# Reading a nanobody interface with dienelactone hydrolase

The target is a bacterial dienelactone hydrolase, and the binder is a nanobody of 112 residues.

Target sequence: MAKVPDSQVLADLDHVASWASRNGGDAHRLMITGFCWGGRITWLYAAHNPQLKAAVAWYGKLVGDTSLNSPKHPVDIATDLNAPVLGLYGGQDTSIPQESVETMRQALRAANAKAEIVVYPDAGHAFNADYRPGYHEASAKDGWQRMLEWFAQYGGKKANHSALRCLFGPTRPESV

Starting nanobody: EVQLVESGGGLVQAGGSLRLSCVASGITISGKTMAWYRQPPGNERDWVATIIRDNTYYADSVKGRFTVSRDNAKNTLYLQMNSLEPEDTATYYCWDNNRKIWGQGTLVTVSS

Computed backbone of the complex, before any changes:
């Protein structure tokens, strides 16, 4: 799981953003979303790239012990966010317990960060993954609508050409 | 083998103070995410406080009255509880977030 340093993942994402701009994306209107492992990376990328305009993080890990590959977690970078972040979390999520969500909320408030966390009381982990047992249709639909509204609100005044809006699907890691 | 052993519980009058200790063995707690939870009689376990590296976080019900800290040299997590109220009566548990390990608990009873 954590075989790759976070710094390498973030650098790879910078390369993906460059690729997107060469393929029709607007490099000045970069937005990001991600799920599970990608949700955690979404928070970290929002602190990494000052060009980012908006982010939506789906059920990404917020708190954990540090390691050489993961020297910071989202709770540690609340003061560093460069863009508004919407976090979408399940109230029944045992992988990301509610106290870690509340801990993150306290960190975000202390940092006066432009971020919002929505908790779906009936949803578990991976509630937007319709191929997994944790899928929860009502929460997934509401979360998707909120994500689109967030991107419309903060993604700027021009049509967004960036492909990064959907780059972090849940397809990469074997979570848990 | 990793163990967390709580101590310092007991009977205390409302308005009083108590300091709980959680001694860890088999693991070094320096820099680790550690927490305190409590289970009131007949109720589910509630989060109390968390320490993450150098930052502390508290449930609203204890904010301003309780302080979590650690002594790395003694490998011990502390919970200082001030201005105790009868609703603070519970068994208090130490928690290692990464290893998902609970201590055995220490009972705190706050009399009116």
């Amino acid at each position: 799981m954590a075989k790759v340093p976070d710094s390498q993942v973030l650098a790879d994402l910078d390369h993906v953003a460059s690729w997107a701009s060469r393929n029709g994306g607007d490099a000045h209107r970069l937005m990001i979303t991600g799920f599970c492992w990608g949700g955690r990376i979404t928070w970290l990328y929002a602190a990494h790239n000052p060009q980012l305009k908006a982010a939506v993080a789906w059920y990404g890990k917020l708190v954990g012990d540090t390691s050489l590959n993961s020297p910071k977690h989202p709770v540690d970078i609340a003061t560093d966010l460069n863009a508004p972040v919407l976090g979408l979390y399940g109230g029944q999520d045992t992988s990301i317990p509610q106290e870690s969500v509340e801990t993150m909320r306290q960190a975000l408030r202390a940092a006066n960060a432009k971020a919002e966390i929505v908790v779906y009381p009936d949803a578990g982990h991976a509630f937007n993954a319709d191929y997994r047992p944790g899928y929860h249709e009502a929460s997934a639909k509401d979360g998707w609508q909120r994500m689109l509204e967030w991107f419309a609100q903060y993604g700027g005044k021009k049509a967004n050409h960036s492909a990064l809006r959907c780059l972090f699907g849940p397809t990469r890691p074997e979570s848990v | 083998e990793v163990q967390l052993v709580e101590s310092g519980g007991g009977l205390v009058q409302a308005g009083g103070s108590l300091r709980l200790s959680c001694v860890a063995s088999g693991i070094t707690i320096s820099g680790k995410t550690m927490a305190w939870y409590r289970q009131p009689p007949g109720n589910e376990r509630d989060w109390v406080a968390t320490i993450i590296r150098d930052n502390t976080y508290y449930a609203d019900s204890v904010k301003g009255r309780f302080t979590v800290s650690r002594d790395n040299a003694k490998n011990t997590l502390y919970l200082q509880m001030n201005s105790l109220e009868p609703e603070d009566t519970a068994t208090y548990y130490c928690w290692d977030n990464n290893r998902k390990i609970w201590g055995q608990g220490t009972l705190v009873t706050v009399s009116s």

The site on the target includes loop residues Val63 to Thr66, Thr94, Ser95 and Pro97, along with helical residues Val75, Asp76 and much of the stretch from Gln98 to Arg109. Numbering runs sequentially along each chain and follows no antibody scheme.

All structures and binding changes here are computed predictions, not measurements. Each trial mutates the best nanobody so far, called the reference, and is compared with it.

## 1. T33P, R53K and Y57F

If T33P, R53K and Y57F are made together, would you expect a stronger or weaker binder?

Result: Far weaker, by prediction. In the reference, binder Thr33 rests against target Val63 and hydrogen-bonds to Asp65. Binder Arg53 forms a salt bridge with target Asp76, and binder Tyr57 lies against target Thr103, Gln106 and Ala107. The variant cannot be placed reliably on the target, and this trial alone cannot assign blame. The starting design remains the reference.

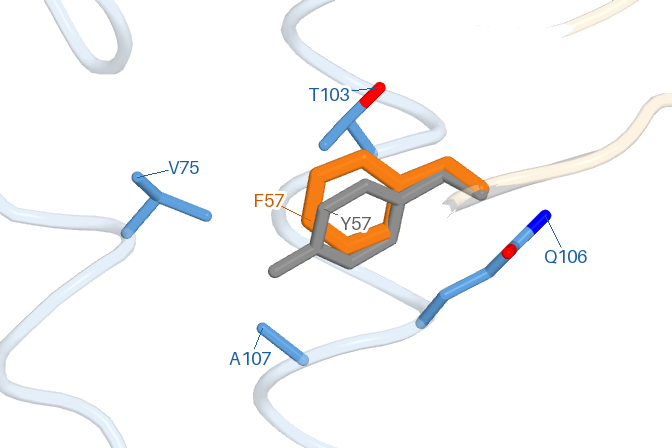
Y57F is overlaid on the reference pose, with the old side chain gray, the new one orange, and target Val75, Thr103, Gln106 and Ala107 blue. Here and below, any dashes link polar atoms that lie close in one sampled model; only those that persist from model to model count as bonds in the text.

## 2. R53Y, Y58N and N98H

Is predicted binding impaired by R53Y, Y58N and N98H?

Result: Yes, severely. Besides its salt bridge, binder Arg53 hydrogen-bonds to the backbone of target Gly64 and leans on Thr66. Binder Tyr58 makes a backbone hydrogen bond to target Gln106, and binder Asn98 touches target Asp65. With all three replaced, no dependable arrangement emerges, and none of the mutations is kept.

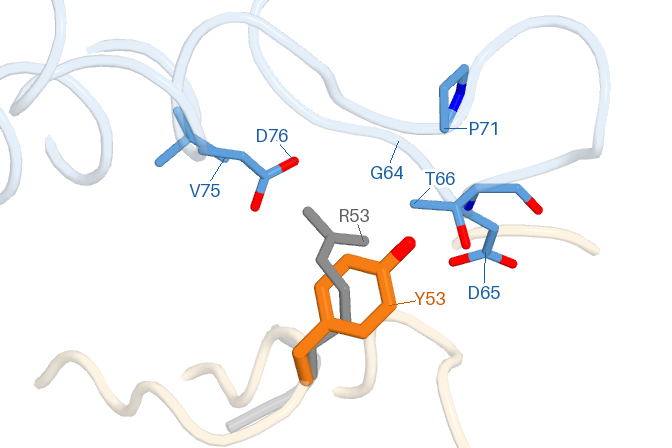
R53Y is laid onto the reference pose near target Gly64, Thr66 and Asp76.

## 3. Y57F

How would you categorise Y57F alone: predicted to enhance affinity, reduce it, or leave it unchanged?

Result: Predicted to reduce it greatly. Phenylalanine keeps the ring that binder Tyr57 lays against the target helix and lacks only the hydroxyl, yet the variant has no reliable placement and is dropped. This mutation could account for trial 1 by itself, although the packing contacts do not explain why the hydroxyl matters.

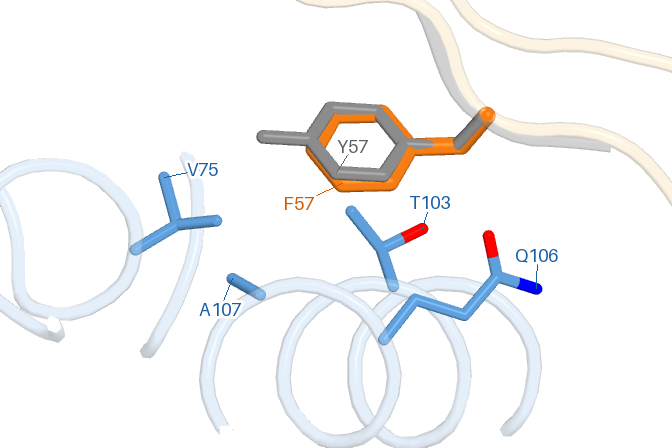
Y57F is superimposed on the reference pose beside target Thr103, Gln106 and Ala107.

## 4. I52V, Y58E and N98R

Is the variant with I52V, Y58E and N98R predicted to be the better binder?

Result: Yes, predicted far better. In CDR2, the smaller Val52 still contacts target Val63, and Glu58 keeps the backbone hydrogen bond to target Gln106. In CDR3, Arg98 turns a simple contact with target Asp65 into a salt bridge.

Elsewhere, binder Ala35 now touches target Glu99. Binder Tyr37 meets target Gln98 and shifts its hydrogen bond to the backbone of Glu99, while binder Thr33 loses its hydrogen bonds to target Asp65. The interface appears to resettle, and no single mutation can take the credit. All three enter the new reference.

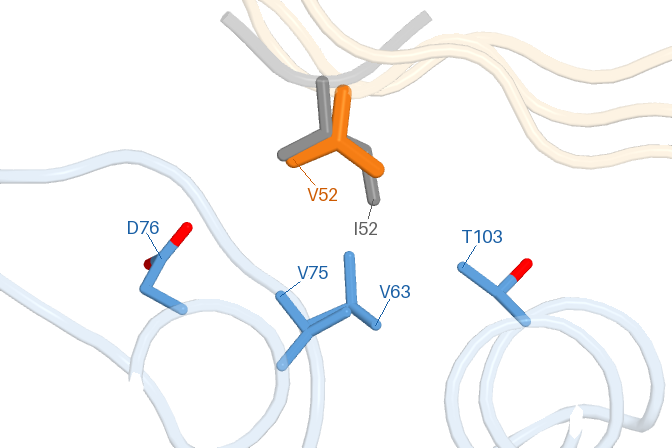
I52V is shown with target Val63, Val75, Asp76 and Thr103.

## 5. R53D

If R53D is made, would you call the outcome a stronger or weaker binder?

Result: A much weaker one is predicted. The variant finds no convincing position on the target. Aspartate is probably too short to reproduce the contacts of binder Arg53, and its negative charge would face the equally negative target Asp76. Arg53 stays.

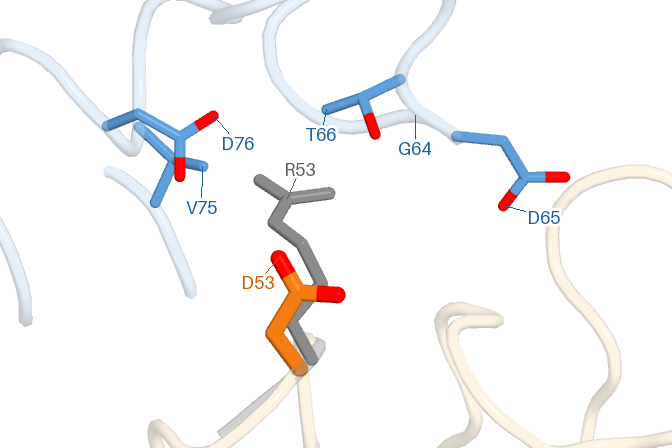
R53D is overlaid on the reference pose near target Gly64, Thr66 and Asp76.

## 6. G31Y, T33S and A59I

Do G31Y, T33S and A59I impair modelled binding?

Result: Yes, it is impaired. Binder positions 31 and 59 only graze target Asp65 and Gln106, respectively, both before and after mutation. Binder Ser33 gains a backbone hydrogen bond to target Asp65 and a hydrogen bond to Glu99, but loses the packing against Val63, plausibly because it lacks threonine's methyl group.

Binder Tyr37 also leaves target Gln98, and hydrogen bonds disappear from binder Asp60 to target Gln106 and from binder Trp95 to target Glu99. The losses seem to outweigh the gains, though the mutations cannot be judged separately. The reference stands.

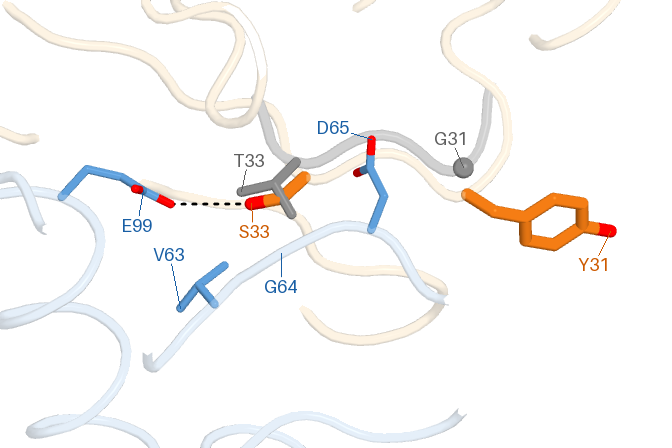
T33S and G31Y are shown with target Val63, Gly64, Asp65 and Glu99.

## 7. N97D

Is N97D expected to be affinity-enhancing, affinity-reducing or affinity-neutral?

Result: Strongly affinity-reducing, as computed. Binder Asn97, in CDR3, sits against target Glu99 and hydrogen-bonds to both it and Ser100. Aspartate has nearly the same shape, but replaces a hydrogen-bond donor with a negative charge beside that glutamate. This likely explains why the variant cannot be placed with confidence, and it is discarded.

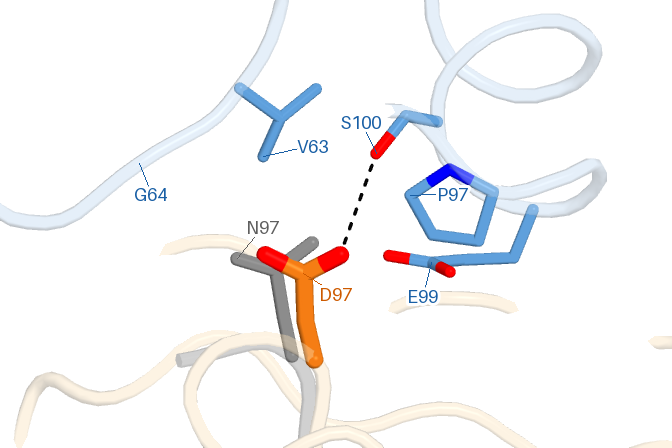
N97D is shown among target Pro97, Glu99 and Ser100.

## 8. N97H

Is the N97H variant predicted to bind better than the reference?

Result: Yes, predicted better. Binder His97 gives up the hydrogen bond to target Ser100 but still touches and hydrogen-bonds to Glu99. It adds a hydrogen bond to the backbone of target Val63 and rests against target Pro97. A flat ring that can both donate and accept hydrogen bonds seems well suited to linking these parts of the site. N97H joins the reference.

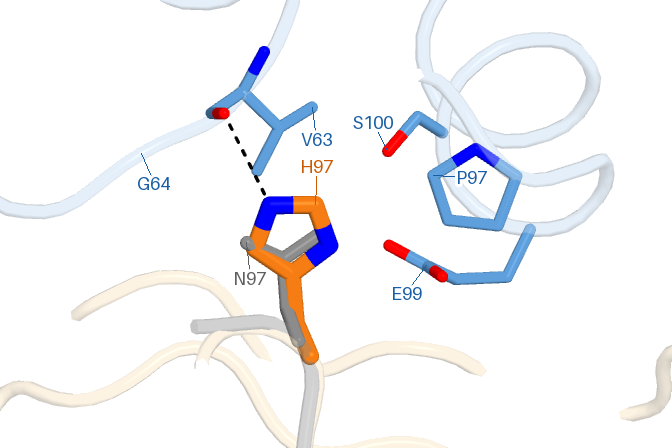
N97H is shown with target Val63, Pro97, Glu99 and Ser100.

## 9. W95Y

Would W95Y give a stronger or weaker binder?

Result: Weaker, in the prediction. Binder Trp95, in CDR3, covers target Pro97 and Glu99 and hydrogen-bonds to the latter. Tyrosine retains only the packing against Glu99. Binder Tyr37 gains a hydrogen bond to that glutamate, but binder His97 loses its packing there, and binder Lys100 loses its hold on target Pro97. The larger ring probably supports this whole cluster, and Trp95 is retained.

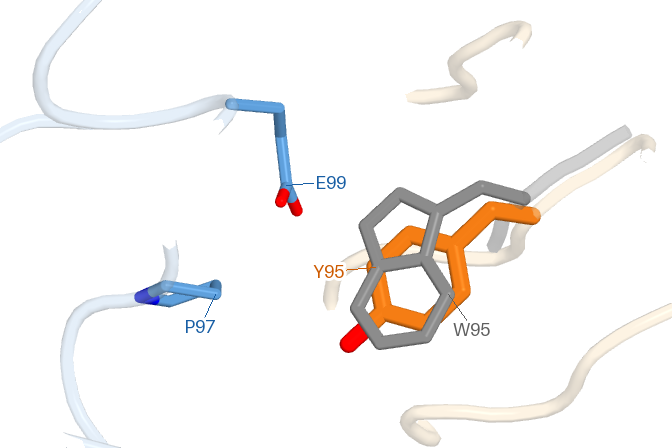
W95Y is shown beside target Pro97 and Glu99.

## 10. R53K

Is computed binding impaired by R53K alone?

Result: Yes, impaired. Binder Lys53 keeps the positive charge and the contact with target Thr66, but makes neither the salt bridge to Asp76 nor the hydrogen bond to the Gly64 backbone. Charge alone appears insufficient: arginine's longer, forked side chain can serve both partners at once. The reference is unchanged.

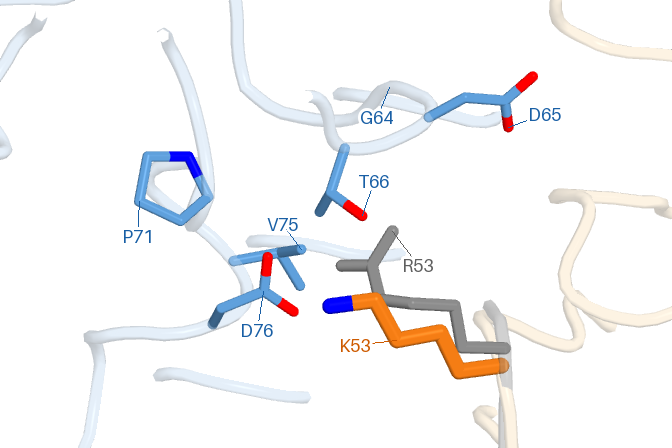
R53K is shown with target Gly64, Thr66 and Asp76.

## 11. K32N

Where does K32N belong: predicted to raise affinity, lower it, or do neither?

Result: Neither, with predicted affinity about the same. Binder Lys32, in CDR1, only brushes target Asp65 in this reference, and asparagine does likewise, so there seems little to gain or lose. The reference keeps Lys32.

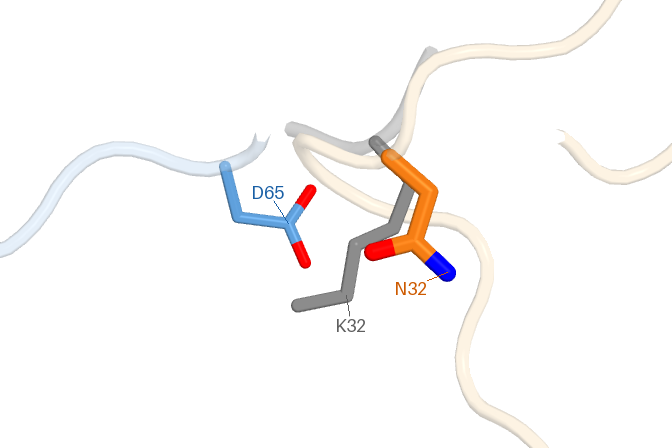
K32N is shown next to target Asp65.

## 12. R53N

Is the R53N variant predicted to be the better binder here?

Result: No, predicted far worse. Binder Asn53 scarcely reaches target Thr66 and loses the bonds to Gly64 and Asp76. Binder Thr33 gains a backbone hydrogen bond to target Asp65, and binder His97 settles against target Val63, but these do not compensate. Asparagine lacks both length and charge, which may be why it costs more than lysine. It is not adopted.

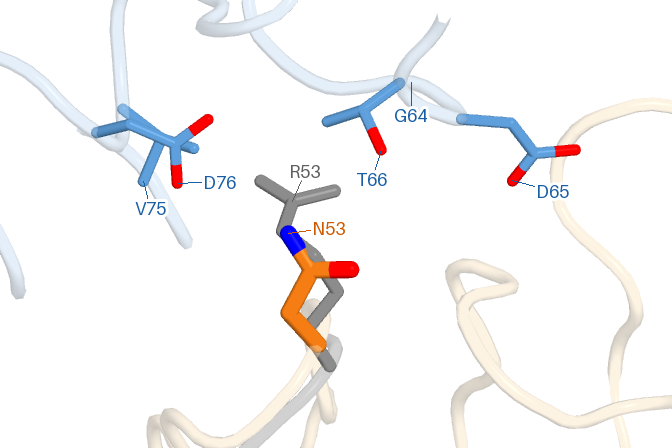
R53N is shown near target Gly64, Thr66 and Asp76.

## 13. T50L

If T50L is made, do you expect stronger or weaker binding?

Result: Far weaker, as modelled. Binder Thr50, in CDR2, nestles against target Thr103 and hydrogen-bonds to it. Leucine has no hydroxyl and is bulkier, so a lost bond, crowding or both could be responsible. The variant's placement is too uncertain to tell, and Thr50 remains.

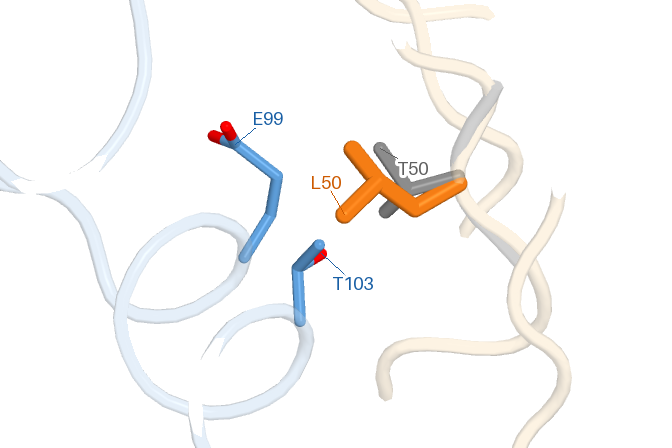
T50L is laid onto the reference pose beside target Glu99 and Thr103.

## 14. R53G, Y57M and E58G

Does predicted binding suffer with R53G, Y57M and E58G?

Result: Yes, heavily. These mutations remove the side chain of binder Arg53 and the ring of binder Tyr57, which in this reference touches target Val75 as well as Thr103, Gln106 and Ala107. Binder Glu58 by now only skims target Gln106, though two new glycines could loosen CDR2. No trustworthy complex emerges, the effects cannot be separated, and the reference holds.

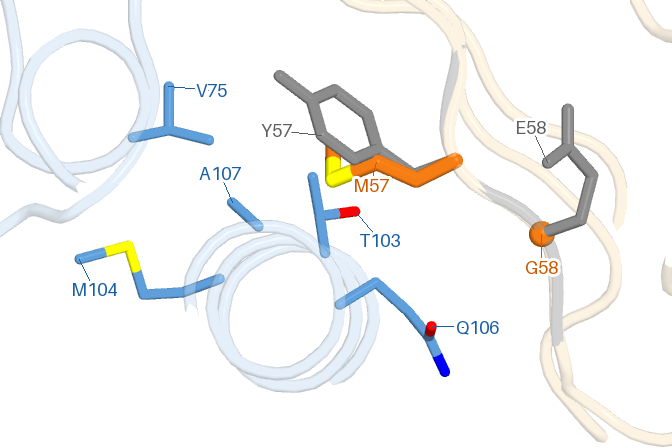
Y57M and E58G are overlaid on the reference pose near target Val75, Thr103, Gln106 and Ala107.

## 15. R98N

Would you class R98N as enhancing, reducing or neutral for predicted affinity?

Result: Enhancing, by prediction. Binder Arg98 forms a salt bridge when introduced in trial 4, but in the present reference, which carries His97, it hardly meets target Asp65. Restoring asparagine gives a hydrogen bond to that aspartate. A short, well-placed polar group apparently offers more than an opposite charge that is poorly engaged. R98N is carried forward.

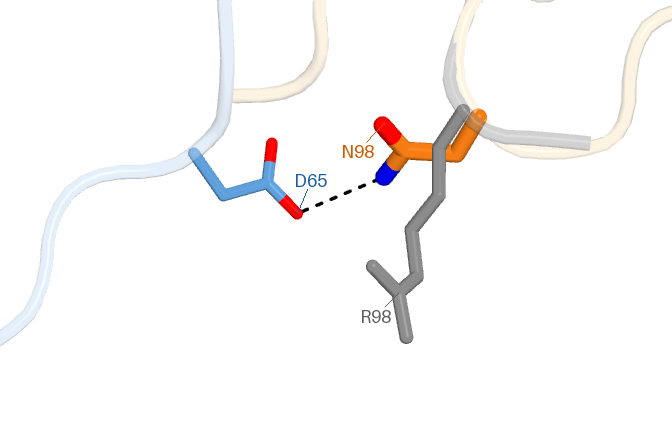
R98N is shown beside target Asp65.

## 16. H97N

Is the H97N variant expected to be the better binder?

Result: No, predicted far worse. Binder Asn97 recovers the hydrogen bond to target Ser100 and still engages Glu99, but loses the Val63 backbone and Pro97. Binder Lys32 also loses the salt bridge it makes with target Asp65 in this reference, and binder Tyr37 and Asp46 lose contacts with target Gln98. Histidine thus seems to help seat the wider interface, and it stays.

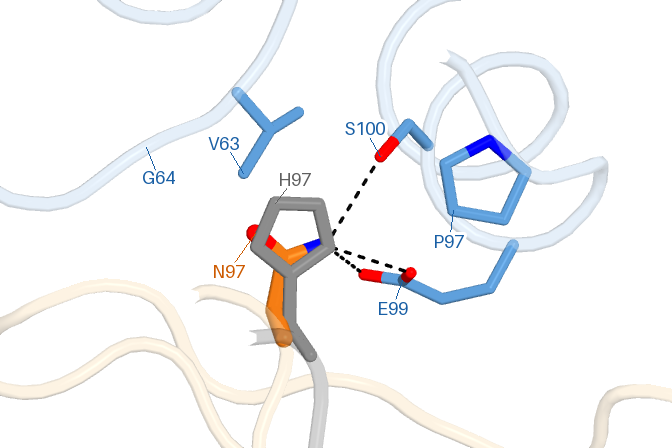
H97N is shown among target Val63, Pro97, Glu99 and Ser100.

## 17. K100E

With K100E, would you call the nanobody a stronger or weaker binder?

Result: Much weaker, as computed. Binder Lys100, in CDR3, lies against target Pro97, whereas glutamate makes only glancing contact with target Thr94. Binder Tyr37 also parts from target Gln98. Lysine's long hydrocarbon stem probably suits the proline ring, and added negative charge may be unwelcome at this acidic site. Lys100 is kept.

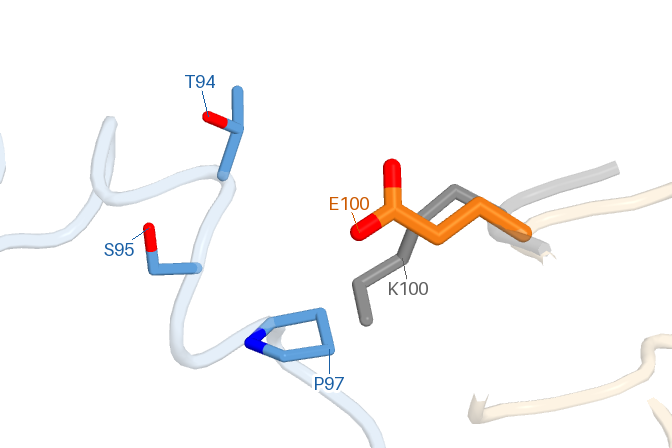
K100E is shown with target Thr94, Ser95 and Pro97.

## 18. R53Y

Is modelled binding impaired by R53Y alone?

Result: Yes, greatly. The variant has no credible placement and is set aside. Tyrosine is large but neutral, and presumably cannot replace the links from binder Arg53 to target Asp76 and Gly64. This mutation could be enough to explain trial 2, though it says nothing about the other two made there.

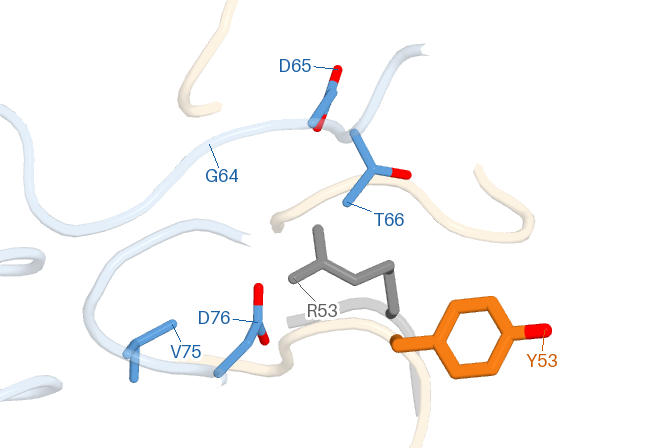
R53Y is superimposed on the reference pose near target Gly64, Thr66 and Asp76.

## What this target wants from a binder

The best design is the reference from trial 15. It differs from the start by I52V, Y58E and N97H, is predicted to bind far better, and has a confidently modelled interface.

Final nanobody: EVQLVESGGGLVQAGGSLRLSCVASGITISGKTMAWYRQPPGNERDWVATIVRDNTYEADSVKGRFTVSRDNAKNTLYLQMNSLEPEDTATYYCWDHNRKIWGQGTLVTVSS

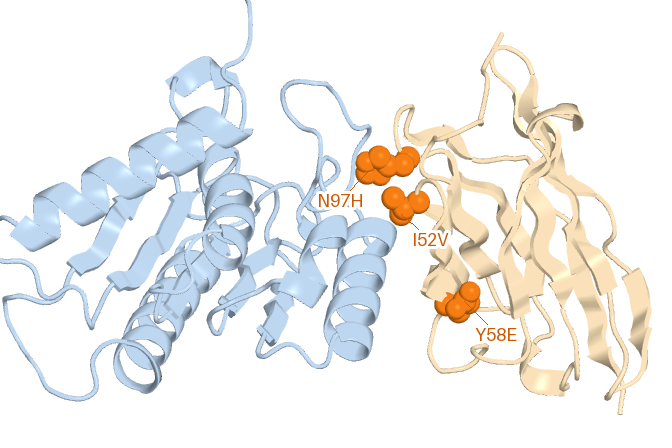
The whole final complex is shown with the target pale blue, the binder pale orange, and the side chains that differ from the start as orange spheres.

In CDR2, the predictions favor Arg53 to span target Asp76 and the Gly64 backbone, Tyr57 to cover the helical surface around target Ala107, and small, polar Thr50 against target Thr103. Binder Val52 and Glu58 fit this interface, but their separate contributions are untested.

In CDR3, they favor rings that also hydrogen-bond, Trp95 and His97, against target Pro97 and Glu99, with binder Lys100 alongside the proline. With His97 in place, binder Asn98 is preferred over arginine opposite target Asp65. Framework residues Tyr37, Trp47 and Asp60 line the target helix, although no trial mutates them.

The predictions argue against acidic side chains at binder positions 53, 97 and 100, and against leucine at 50. They also disfavor the seemingly conservative R53K, Y57F and W95Y, which suggests that this site needs a particular reach, shape and placement of polar groups, beyond the general class of side chain.